# Shaping a minibinder against RecX

The target is the regulatory protein RecX from Pelosinus, possibly a single domain of it: MMSQLTSQKDVWQASLHLIARRPHSECELQQKLHYKDYSYDSIENVIQRLREYGYINDDELAKNLFNKYLQAGKYSLKQINFKMKQRGIPDAIIHNIISACDKEEWQSALKIVNIRFKIVDATTKEKIYRYLATKGFSSTSISKVIQHLYQSENNF

The starting binder has 69 residues: MSELEKLKKEARNVLLTMKKLKKIYIRQMKQLGNSDPEKAKEIKKRYEDYMKELIQEYKSLQKQIKALQ

Predicted complex (target, then binder):
Amino acid sequence: MMSQLTSQKDVWQASLHLIARRPHSECELQQKLHYKDYSYDSIENVIQRLREYGYINDDELAKNLFNKYLQAGKYSLKQINFKMKQRGIPDAIIHNIISACDKEEWQSALKIVNIRFKIVDATTKEKIYRYLATKGFSSTSISKVIQHLYQSENNF
Amino acid sequence: MSELEKLKKEARNVLLTMKKLKKIYIRQMKQLGNSDPEKAKEIKKRYEDYMKELIQEYKSLQKQIKALQ
């Protein structure tokens, strides 16, 4: 079985099959090819060729995934980090993208609160805080949402 | 598995590869849009060159299949 699957031609075809379904990170693709029992050397040769011709590109995939999750408008940065790690994006690339992000996550937090909580009053304040904390939003972002929702309290 | 069945399977695999390449190409061009015309030319040339190789391989396999029938 292993000798029948070790040719670089077979690894190339398996890689194209996976990539045609959706973009892959280098790590994600390596793991799937290893699971298919392709040899380490044949996988590395194919990965190098795929990278050279642009069929895999971790930086490009990371930017596209990050933008996709931001445009959904419902995820904390912690959730986005986790989702990108599950797709095999290196931690250094994720860190650089999140550090460069100028969009504040509290806007996404506000969006999901408005969907989840129909009535916002004194009885729901702690529930909102716990809800957002469970979703991985930072205390700074949660505080901004609370301040936004309850800003009229200071008029009394 | 007969030689004819092996050749027919190989020809089907070439057609599937051509379909996969077209799908990848369409996605790459859609993601790129108009942002980098030089990269678009490179992607197009690589796609066209590889597709020509696959078309030639498919034609060769069809000749071999016909010779066995």

The site on RecX is mostly helical. One stretch runs from Lys9 to a loop at Arg22 and Pro23, and another includes Tyr53, Gly54, Tyr55, Glu60 and Asn64. The binder meets it with two helices.

All structures and binding effects described here are inferred by computation, and none is measured. Each design is made from, and compared with, the best so far, called the incumbent.

## 1. What comes of asparagine in place of both Thr17 and Lys20?

On the binder's first helix, Thr17 hydrogen-bonds to target Gln13, and Lys20 lies against target Leu16, His17 and Ala20. Predicted affinity is much higher, and this design becomes the incumbent. Asn17 rests on target Gln13, while Asn20 keeps target Leu16 and Ala20. Compact amides may fit this helix face better, though neither mutation can be credited alone.

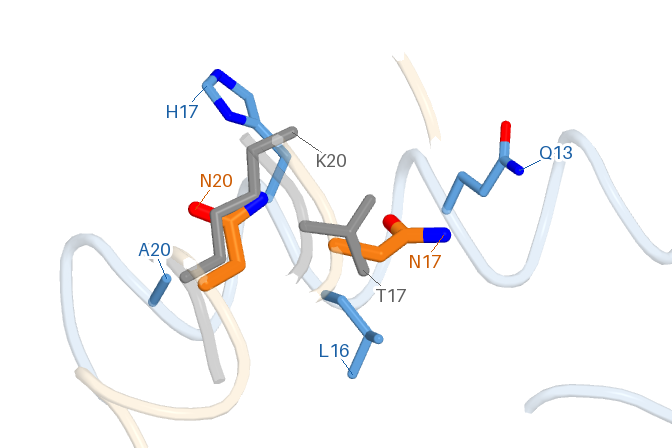
Asparagine in place of binder Thr17 and Lys20, near target Gln13, Leu16, His17 and Ala20, with old side chains gray, new ones orange and target residues blue. Here and below, any dashes link polar atoms that lie close in one sampled model; only those that persist from model to model count as bonds in the text.

## 2. What about glycine in place of Asn13 and glutamate in place of Leu16?

Binder Asn13 leans on target Gln13, while the binder's Leu16, also on the first helix, has no lasting partner. Predicted binding is improved, and both mutations are carried forward. Both new residues graze target Gln13, and the glutamate also grazes His17. The benefit may be indirect, since binder Asn17 now meets target Leu16 and binder Gln31 settles against target Asn64.

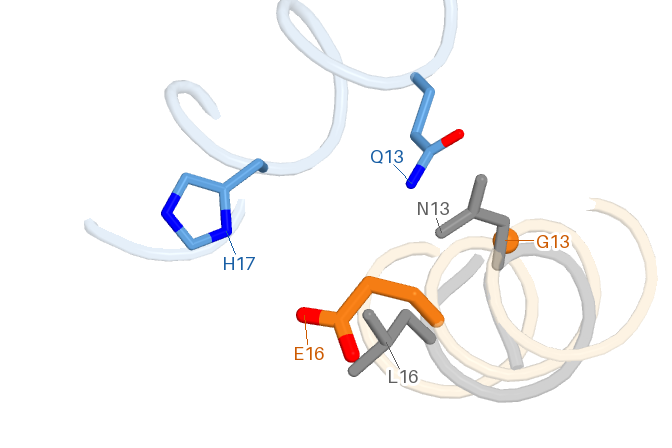
Glycine and glutamate in place of binder Asn13 and Leu16, near target Gln13 and His17.

## 3. How does lysine fare in place of Arg27?

Arg27, on the binder's first helix, hydrogen-bonds to the target backbone at Ile19 and Ala20 and lies over Arg22 and Pro23. The mutation is predicted to be very damaging. Lysine bonds to the target backbone at Ala20 and Arg21 and leaves the loop uncovered, suggesting that positive charge alone cannot reproduce arginine's fit.

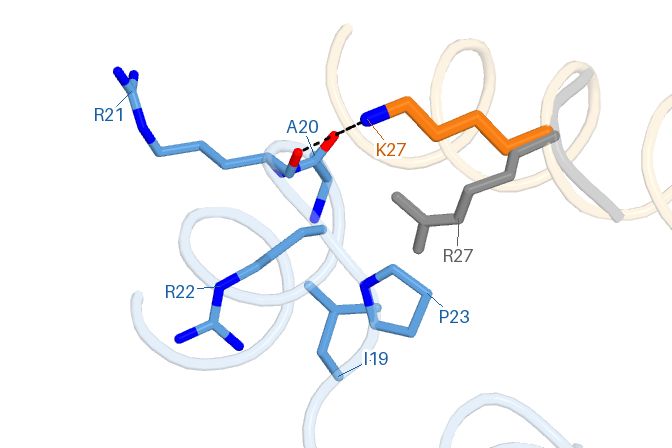
Lysine in place of binder Arg27, near target Ile19 through Pro23.

## 4. What follows from glycine in place of Arg27 and aspartate in place of Gln31?

Binder Arg27 holds the end of the target helix, and Gln31, a turn further along, hydrogen-bonds to target Asn64. Predicted binding is essentially unchanged, so the incumbent stays. Gly27 has no stable contact, and Asp31 only brushes target Pro23 and Asn64. The contacts do not explain why this pair is tolerated when lysine at 27 is not.

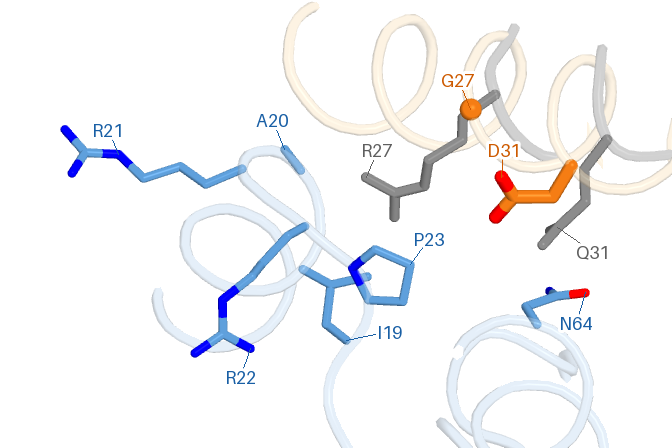
Glycine and aspartate in place of binder Arg27 and Gln31, near target Ile19 through Pro23 and Asn64.

## 5. What about glutamine in place of Asn20 and methionine in place of Lys39?

Binder Asn20 touches target Leu16 and Ala20, while Lys39, on the binder's second helix, forms a salt bridge with target Glu60. The design is predicted to bind far more weakly. Gln20 additionally reaches target His17, but Met39 finds no partner. Losing the salt bridge plausibly contributes, although the mutations are not separated.

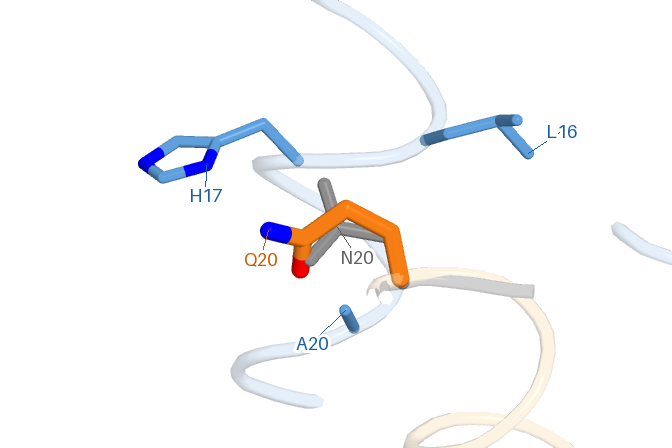
Glutamine in place of binder Asn20, near target Leu16, His17 and Ala20.

## 6. What does tyrosine do in place of Asn17?

Binder Asn17 sits against target Leu16. Predicted affinity is much lower. The tyrosine hydrogen-bonds to target Trp12 and touches Gln13 and Leu16, but binder Asn20, Leu21 and Gln31 all lose interactions. The bulky ring may gain its contacts by shifting the rest of the helix.

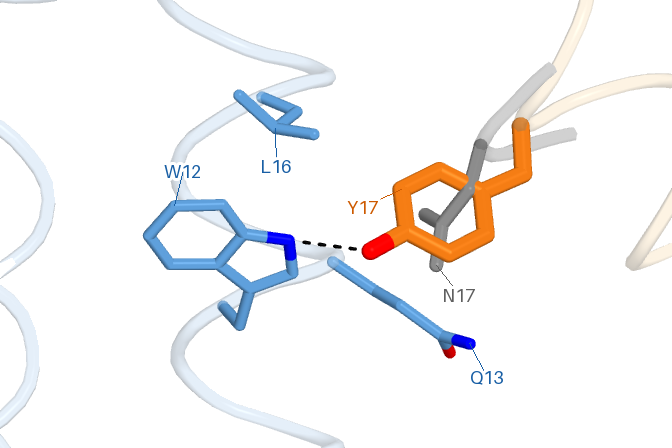
Tyrosine in place of binder Asn17, near target Trp12, Gln13 and Leu16.

## 7. How does methionine fare in place of Asn20?

Binder Asn20 covers the nonpolar target residues Leu16 and Ala20. Predicted binding is reduced. Methionine keeps both and adds target His17, so the contacts offer no clear cause. Holding a long, flexible side chain still may cost more than it returns.

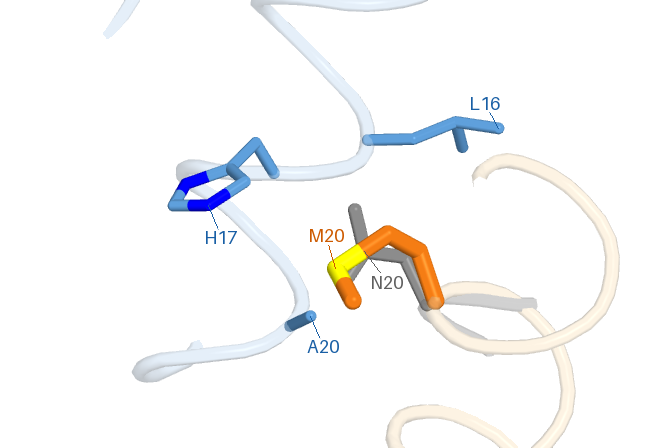
Methionine in place of binder Asn20, near target Leu16, His17 and Ala20.

## 8. What comes of tryptophan in place of Lys23 and lysine in place of Arg46?

Lys23, on the binder's first helix, touches target Ala20, and Arg46, on its second, rests on target Tyr53. The pair is predicted to be tolerated but is not kept. Trp23 skims target Ala20, and Lys46 skims target Glu52 and Tyr53. Binder Tyr50 gains contact with Tyr53, perhaps compensating.

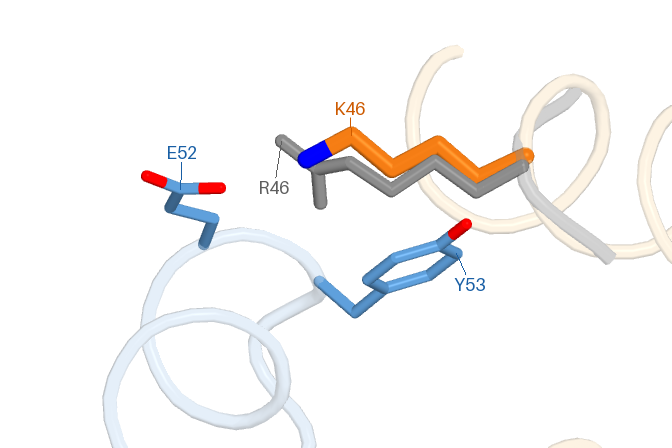
Lysine in place of binder Arg46, near target Glu52 and Tyr53.

## 9. What about tryptophan in place of Asn20 and glutamate in place of Lys39?

Binder Asn20 lies on target Leu16 and Ala20, and binder Lys39 pairs with target Glu60. Predicted binding is sharply reduced. Trp20 adds target His17, while Glu39 puts a negative charge beside target Glu60. Repulsion is a likely cause, though the tryptophan may share responsibility.

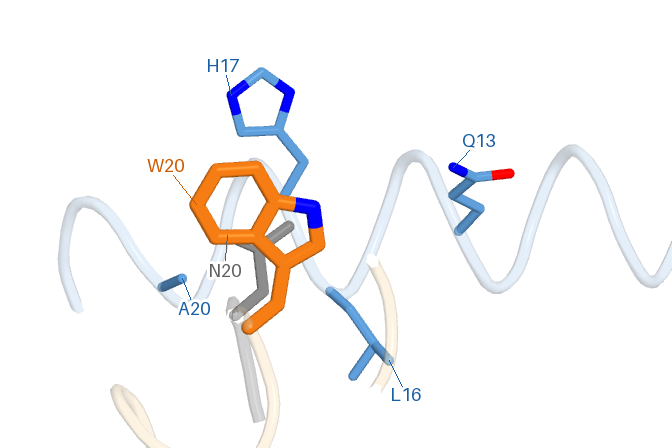
Tryptophan in place of binder Asn20, near target Gln13, Leu16, His17 and Ala20.

## 10. What does alanine do in place of Ile24?

Ile24, on the binder's first helix, nestles among target Leu16, Ile19, Ala20 and Tyr55. The mutation is predicted to be severely damaging. The binder can no longer be placed reliably on the target, probably because a methyl group cannot fill this hydrophobic patch.

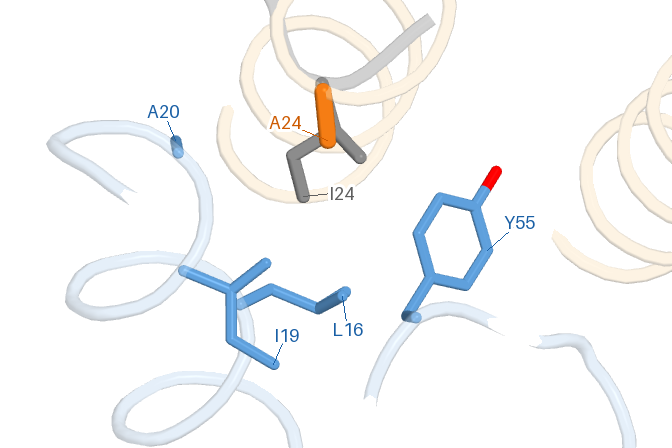
Alanine in place of binder Ile24, near target Leu16, Ile19, Ala20 and Tyr55.

## 11. What follows from aspartate in place of Glu16 and valine in place of Lys39?

Binder Glu16 grazes target Gln13 and His17, while binder Lys39 bridges to target Glu60. Predicted affinity is far lower. Asp16 grazes only Gln13, Val39 makes no lasting contact, and binder Gln31 lets go of target Asn64. The missing charge pair is again a suspect, though not an isolated one.

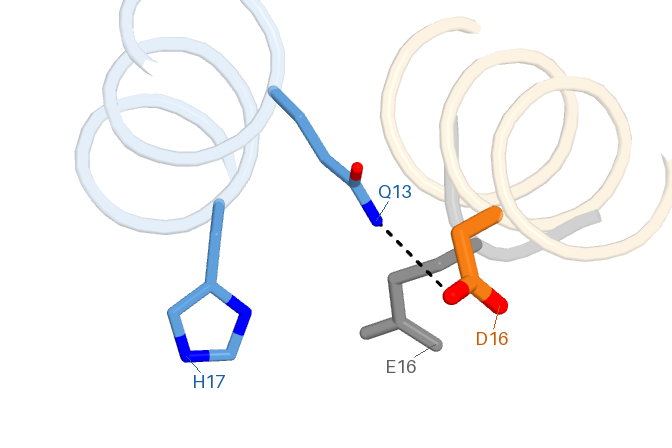
Aspartate in place of binder Glu16, near target Gln13 and His17.

## 12. What about serine in place of Gly13 and tyrosine in place of Arg27?

Binder Gly13 scarcely meets target Gln13, and binder Arg27 bonds to the target backbone at Ile19 and Ala20. The design is predicted to bind more weakly. Ser13 gains a hydrogen bond to Gln13. Tyr27 keeps the Ile19 bond and the loop contacts but loses the Ala20 bond. That loss is a doubtful explanation, since design 4 tolerates it.

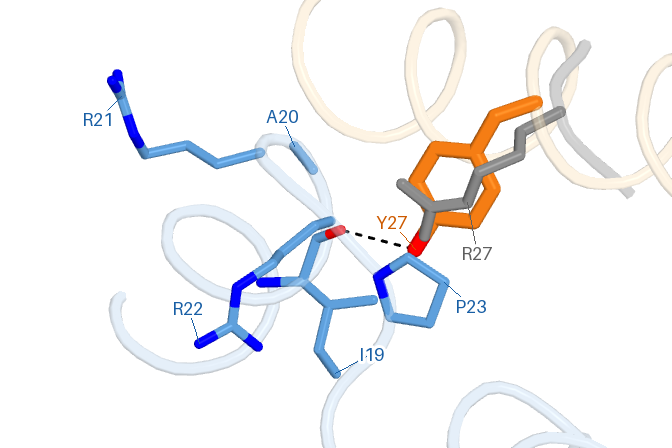
Tyrosine in place of binder Arg27, near target Ile19 through Pro23.

## 13. What comes of tryptophan in place of Ile24 and methionine in place of Arg46?

Binder Ile24 occupies the hydrophobic patch, and binder Arg46 lies against target Tyr53. Predicted binding is greatly reduced, and no dependable bound arrangement emerges. Tryptophan may be too large where alanine is too small, although Met46 could also contribute.

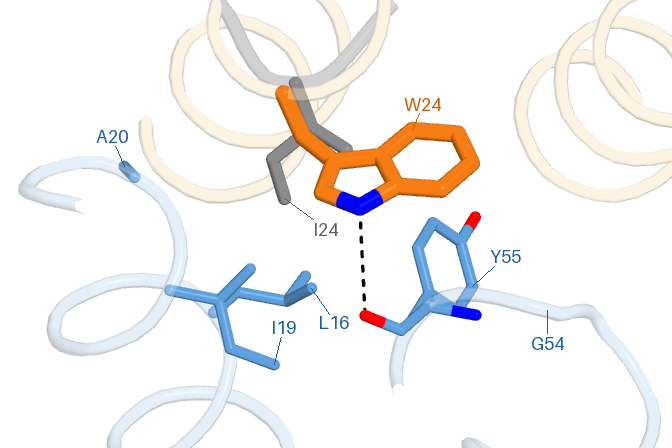
Tryptophan in place of binder Ile24, near target Leu16, Ile19, Ala20, Gly54 and Tyr55.

## 14. What about glutamine in place of Asn20 and methionine in place of Gln31?

Binder Asn20 contacts target Leu16 and Ala20, and binder Gln31 bonds to target Asn64. Predicted affinity is lower. Gln20 adds target His17, Met31 hardly reaches Asn64, and binder Gln28 loses its hydrogen bond to the backbone of target Gly54. Lost polar contacts or the longer chain at 20 could be responsible.

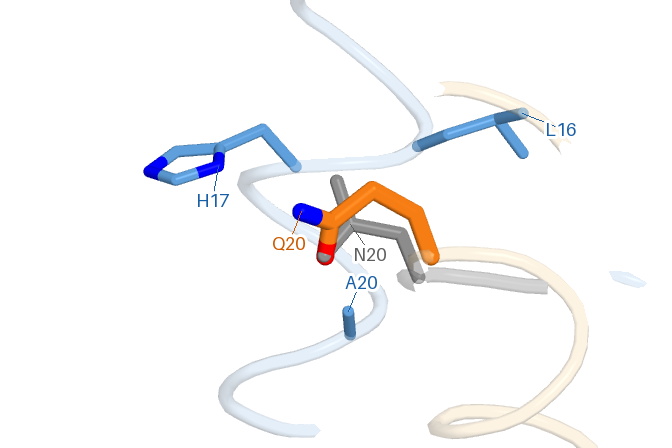
Glutamine in place of binder Asn20, near target Leu16, His17 and Ala20.

## 15. What follows from alanine in place of Glu16 and methionine in place of Gln31?

Binder Glu16 brushes target Gln13 and His17, while binder Gln31 hydrogen-bonds to target Asn64. Predicted binding is about the same, and the incumbent stays. Ala16 brushes Gln13, and Met31 rests on Asn64 without a hydrogen bond. That bond therefore seems dispensable, which points toward Gln20 as the liability in design 14.

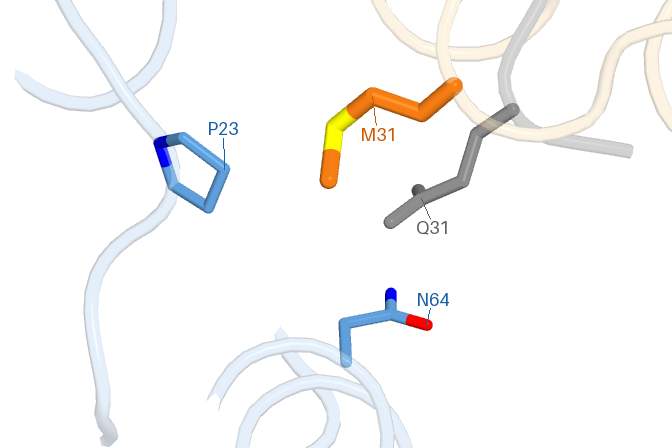
Methionine in place of binder Gln31, near target Pro23 and Asn64.

## 16. How does glutamine fare in place of Asn17?

Binder Asn17 rests on target Leu16. The mutation is predicted to be damaging. Glutamine meets target Gln13 instead, and binder Gln31 parts from target Asn64. Even an extra methylene group appears to disturb how the helix sits.

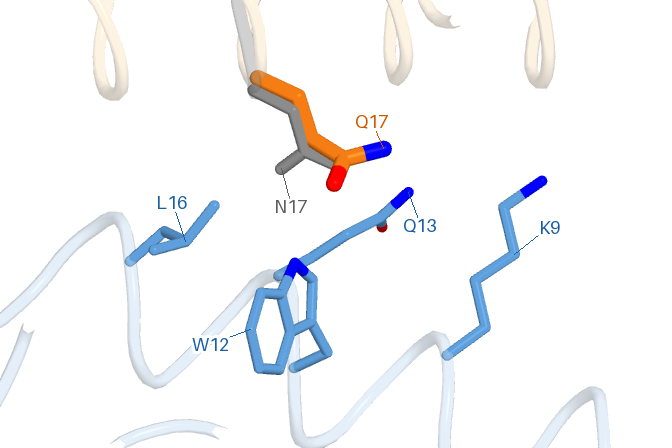
Glutamine in place of binder Asn17, near target Lys9, Trp12, Gln13 and Leu16.

## 17. What does tyrosine do in place of Asn20?

Binder Asn20 sits over target Leu16 and Ala20. The mutation is predicted to be tolerated, without displacing the incumbent. Tyrosine keeps both contacts and adds target His17, as methionine and glutamine do. Neither size nor touching His17 thus seems harmful in itself, and a rigid ring may cost less to hold in position.

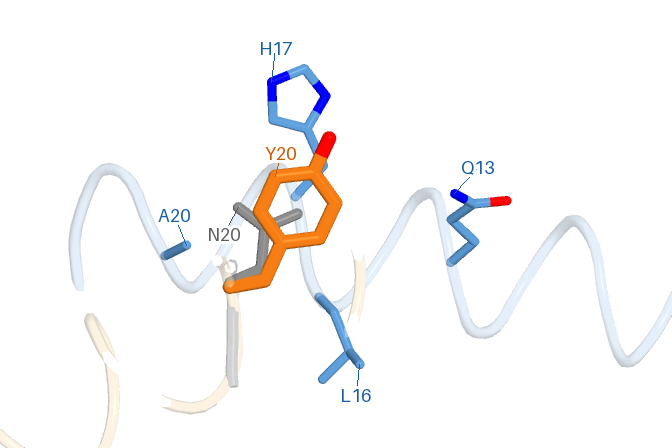
Tyrosine in place of binder Asn20, near target Gln13, Leu16, His17 and Ala20.

## 18. What about histidine in place of Asn17 and tyrosine in place of Lys39?

Binder Asn17 meets target Leu16, and binder Lys39 pairs with target Glu60. The design is predicted to bind more weakly. The histidine touches target Gln13 and Leu16, while the tyrosine only grazes target Gly54. Added bulk at 17 and the lost salt bridge are both plausible causes.

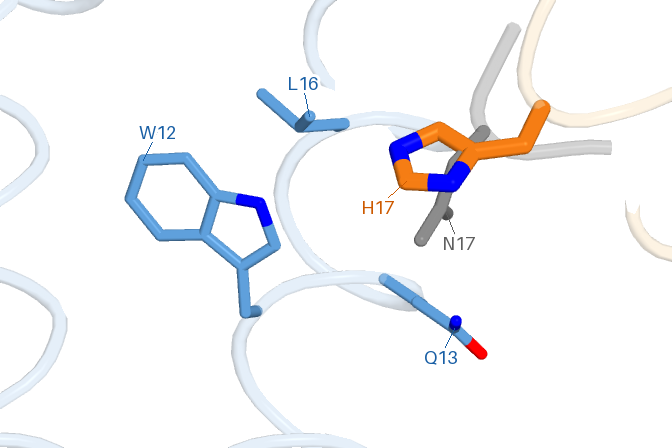
Histidine in place of binder Asn17, near target Trp12, Gln13 and Leu16.

## 19. How does valine fare in place of Leu21?

Leu21, on the binder's first helix, leans on target Tyr55. The mutation is predicted to be advantageous and is kept. Valine touches target Leu16 and Tyr55 only lightly, while binder Tyr50 gains contact with target Tyr53. The smaller side chain may let its neighbors settle more closely.

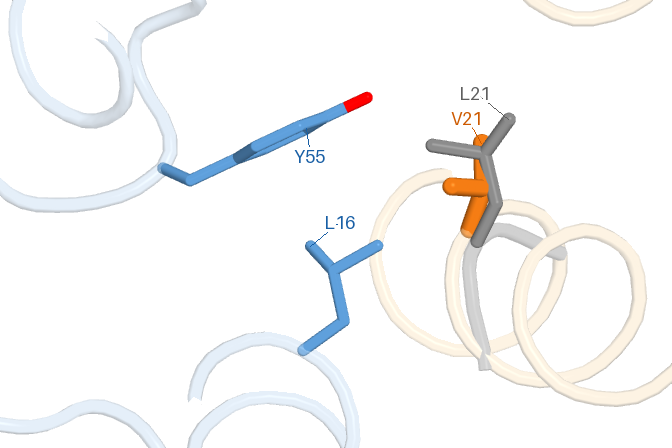
Valine in place of binder Leu21, near target Leu16 and Tyr55.

## What RecX wants from a binder

Design 19 is the best overall and is predicted to bind far more tightly than the start. It carries Gly13, Glu16, Asn17, Asn20 and Val21: MSELEKLKKEARGVLENMKNVKKIYIRQMKQLGNSDPEKAKEIKKRYEDYMKELIQEYKSLQKQIKALQ

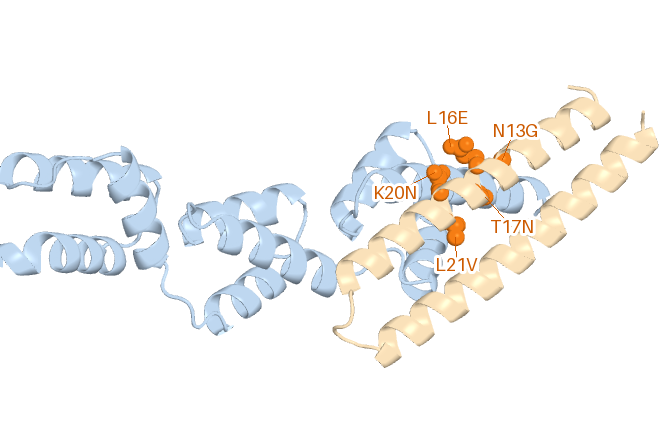
The final complex, with the target pale blue, the binder pale orange and side chains that differ from the start as orange spheres.

The predictions favor a medium-sized hydrophobic residue, isoleucine, at binder position 24, against target Ile19, Ala20 and Tyr55. Around it they favor compact side chains: asparagine at 17 and 20, and valine at 21. Tyrosine is also tolerated at 20.

They also favor lysine at 39, opposite target Glu60. Every design replacing it has lower predicted affinity, although each carries a second mutation. Arginine at 27 suits the backbone at the end of the target helix, yet glycine is tolerated there alongside Asp31. Binder Gln28 and Tyr50 hydrogen-bond to target Gly54 and Trp12, respectively, and binder Glu10 pairs with target Lys9, but these positions are untested. Binder positions 16, 23, 31 and 46 accept some change.

The predictions argue against larger residues at 17, long flexible ones at 20, alanine and probably tryptophan at 24, lysine at 27, and removing or reversing the charge at 39. An added contact often brings no predicted gain, so each mutation is best judged by the fit of the whole interface.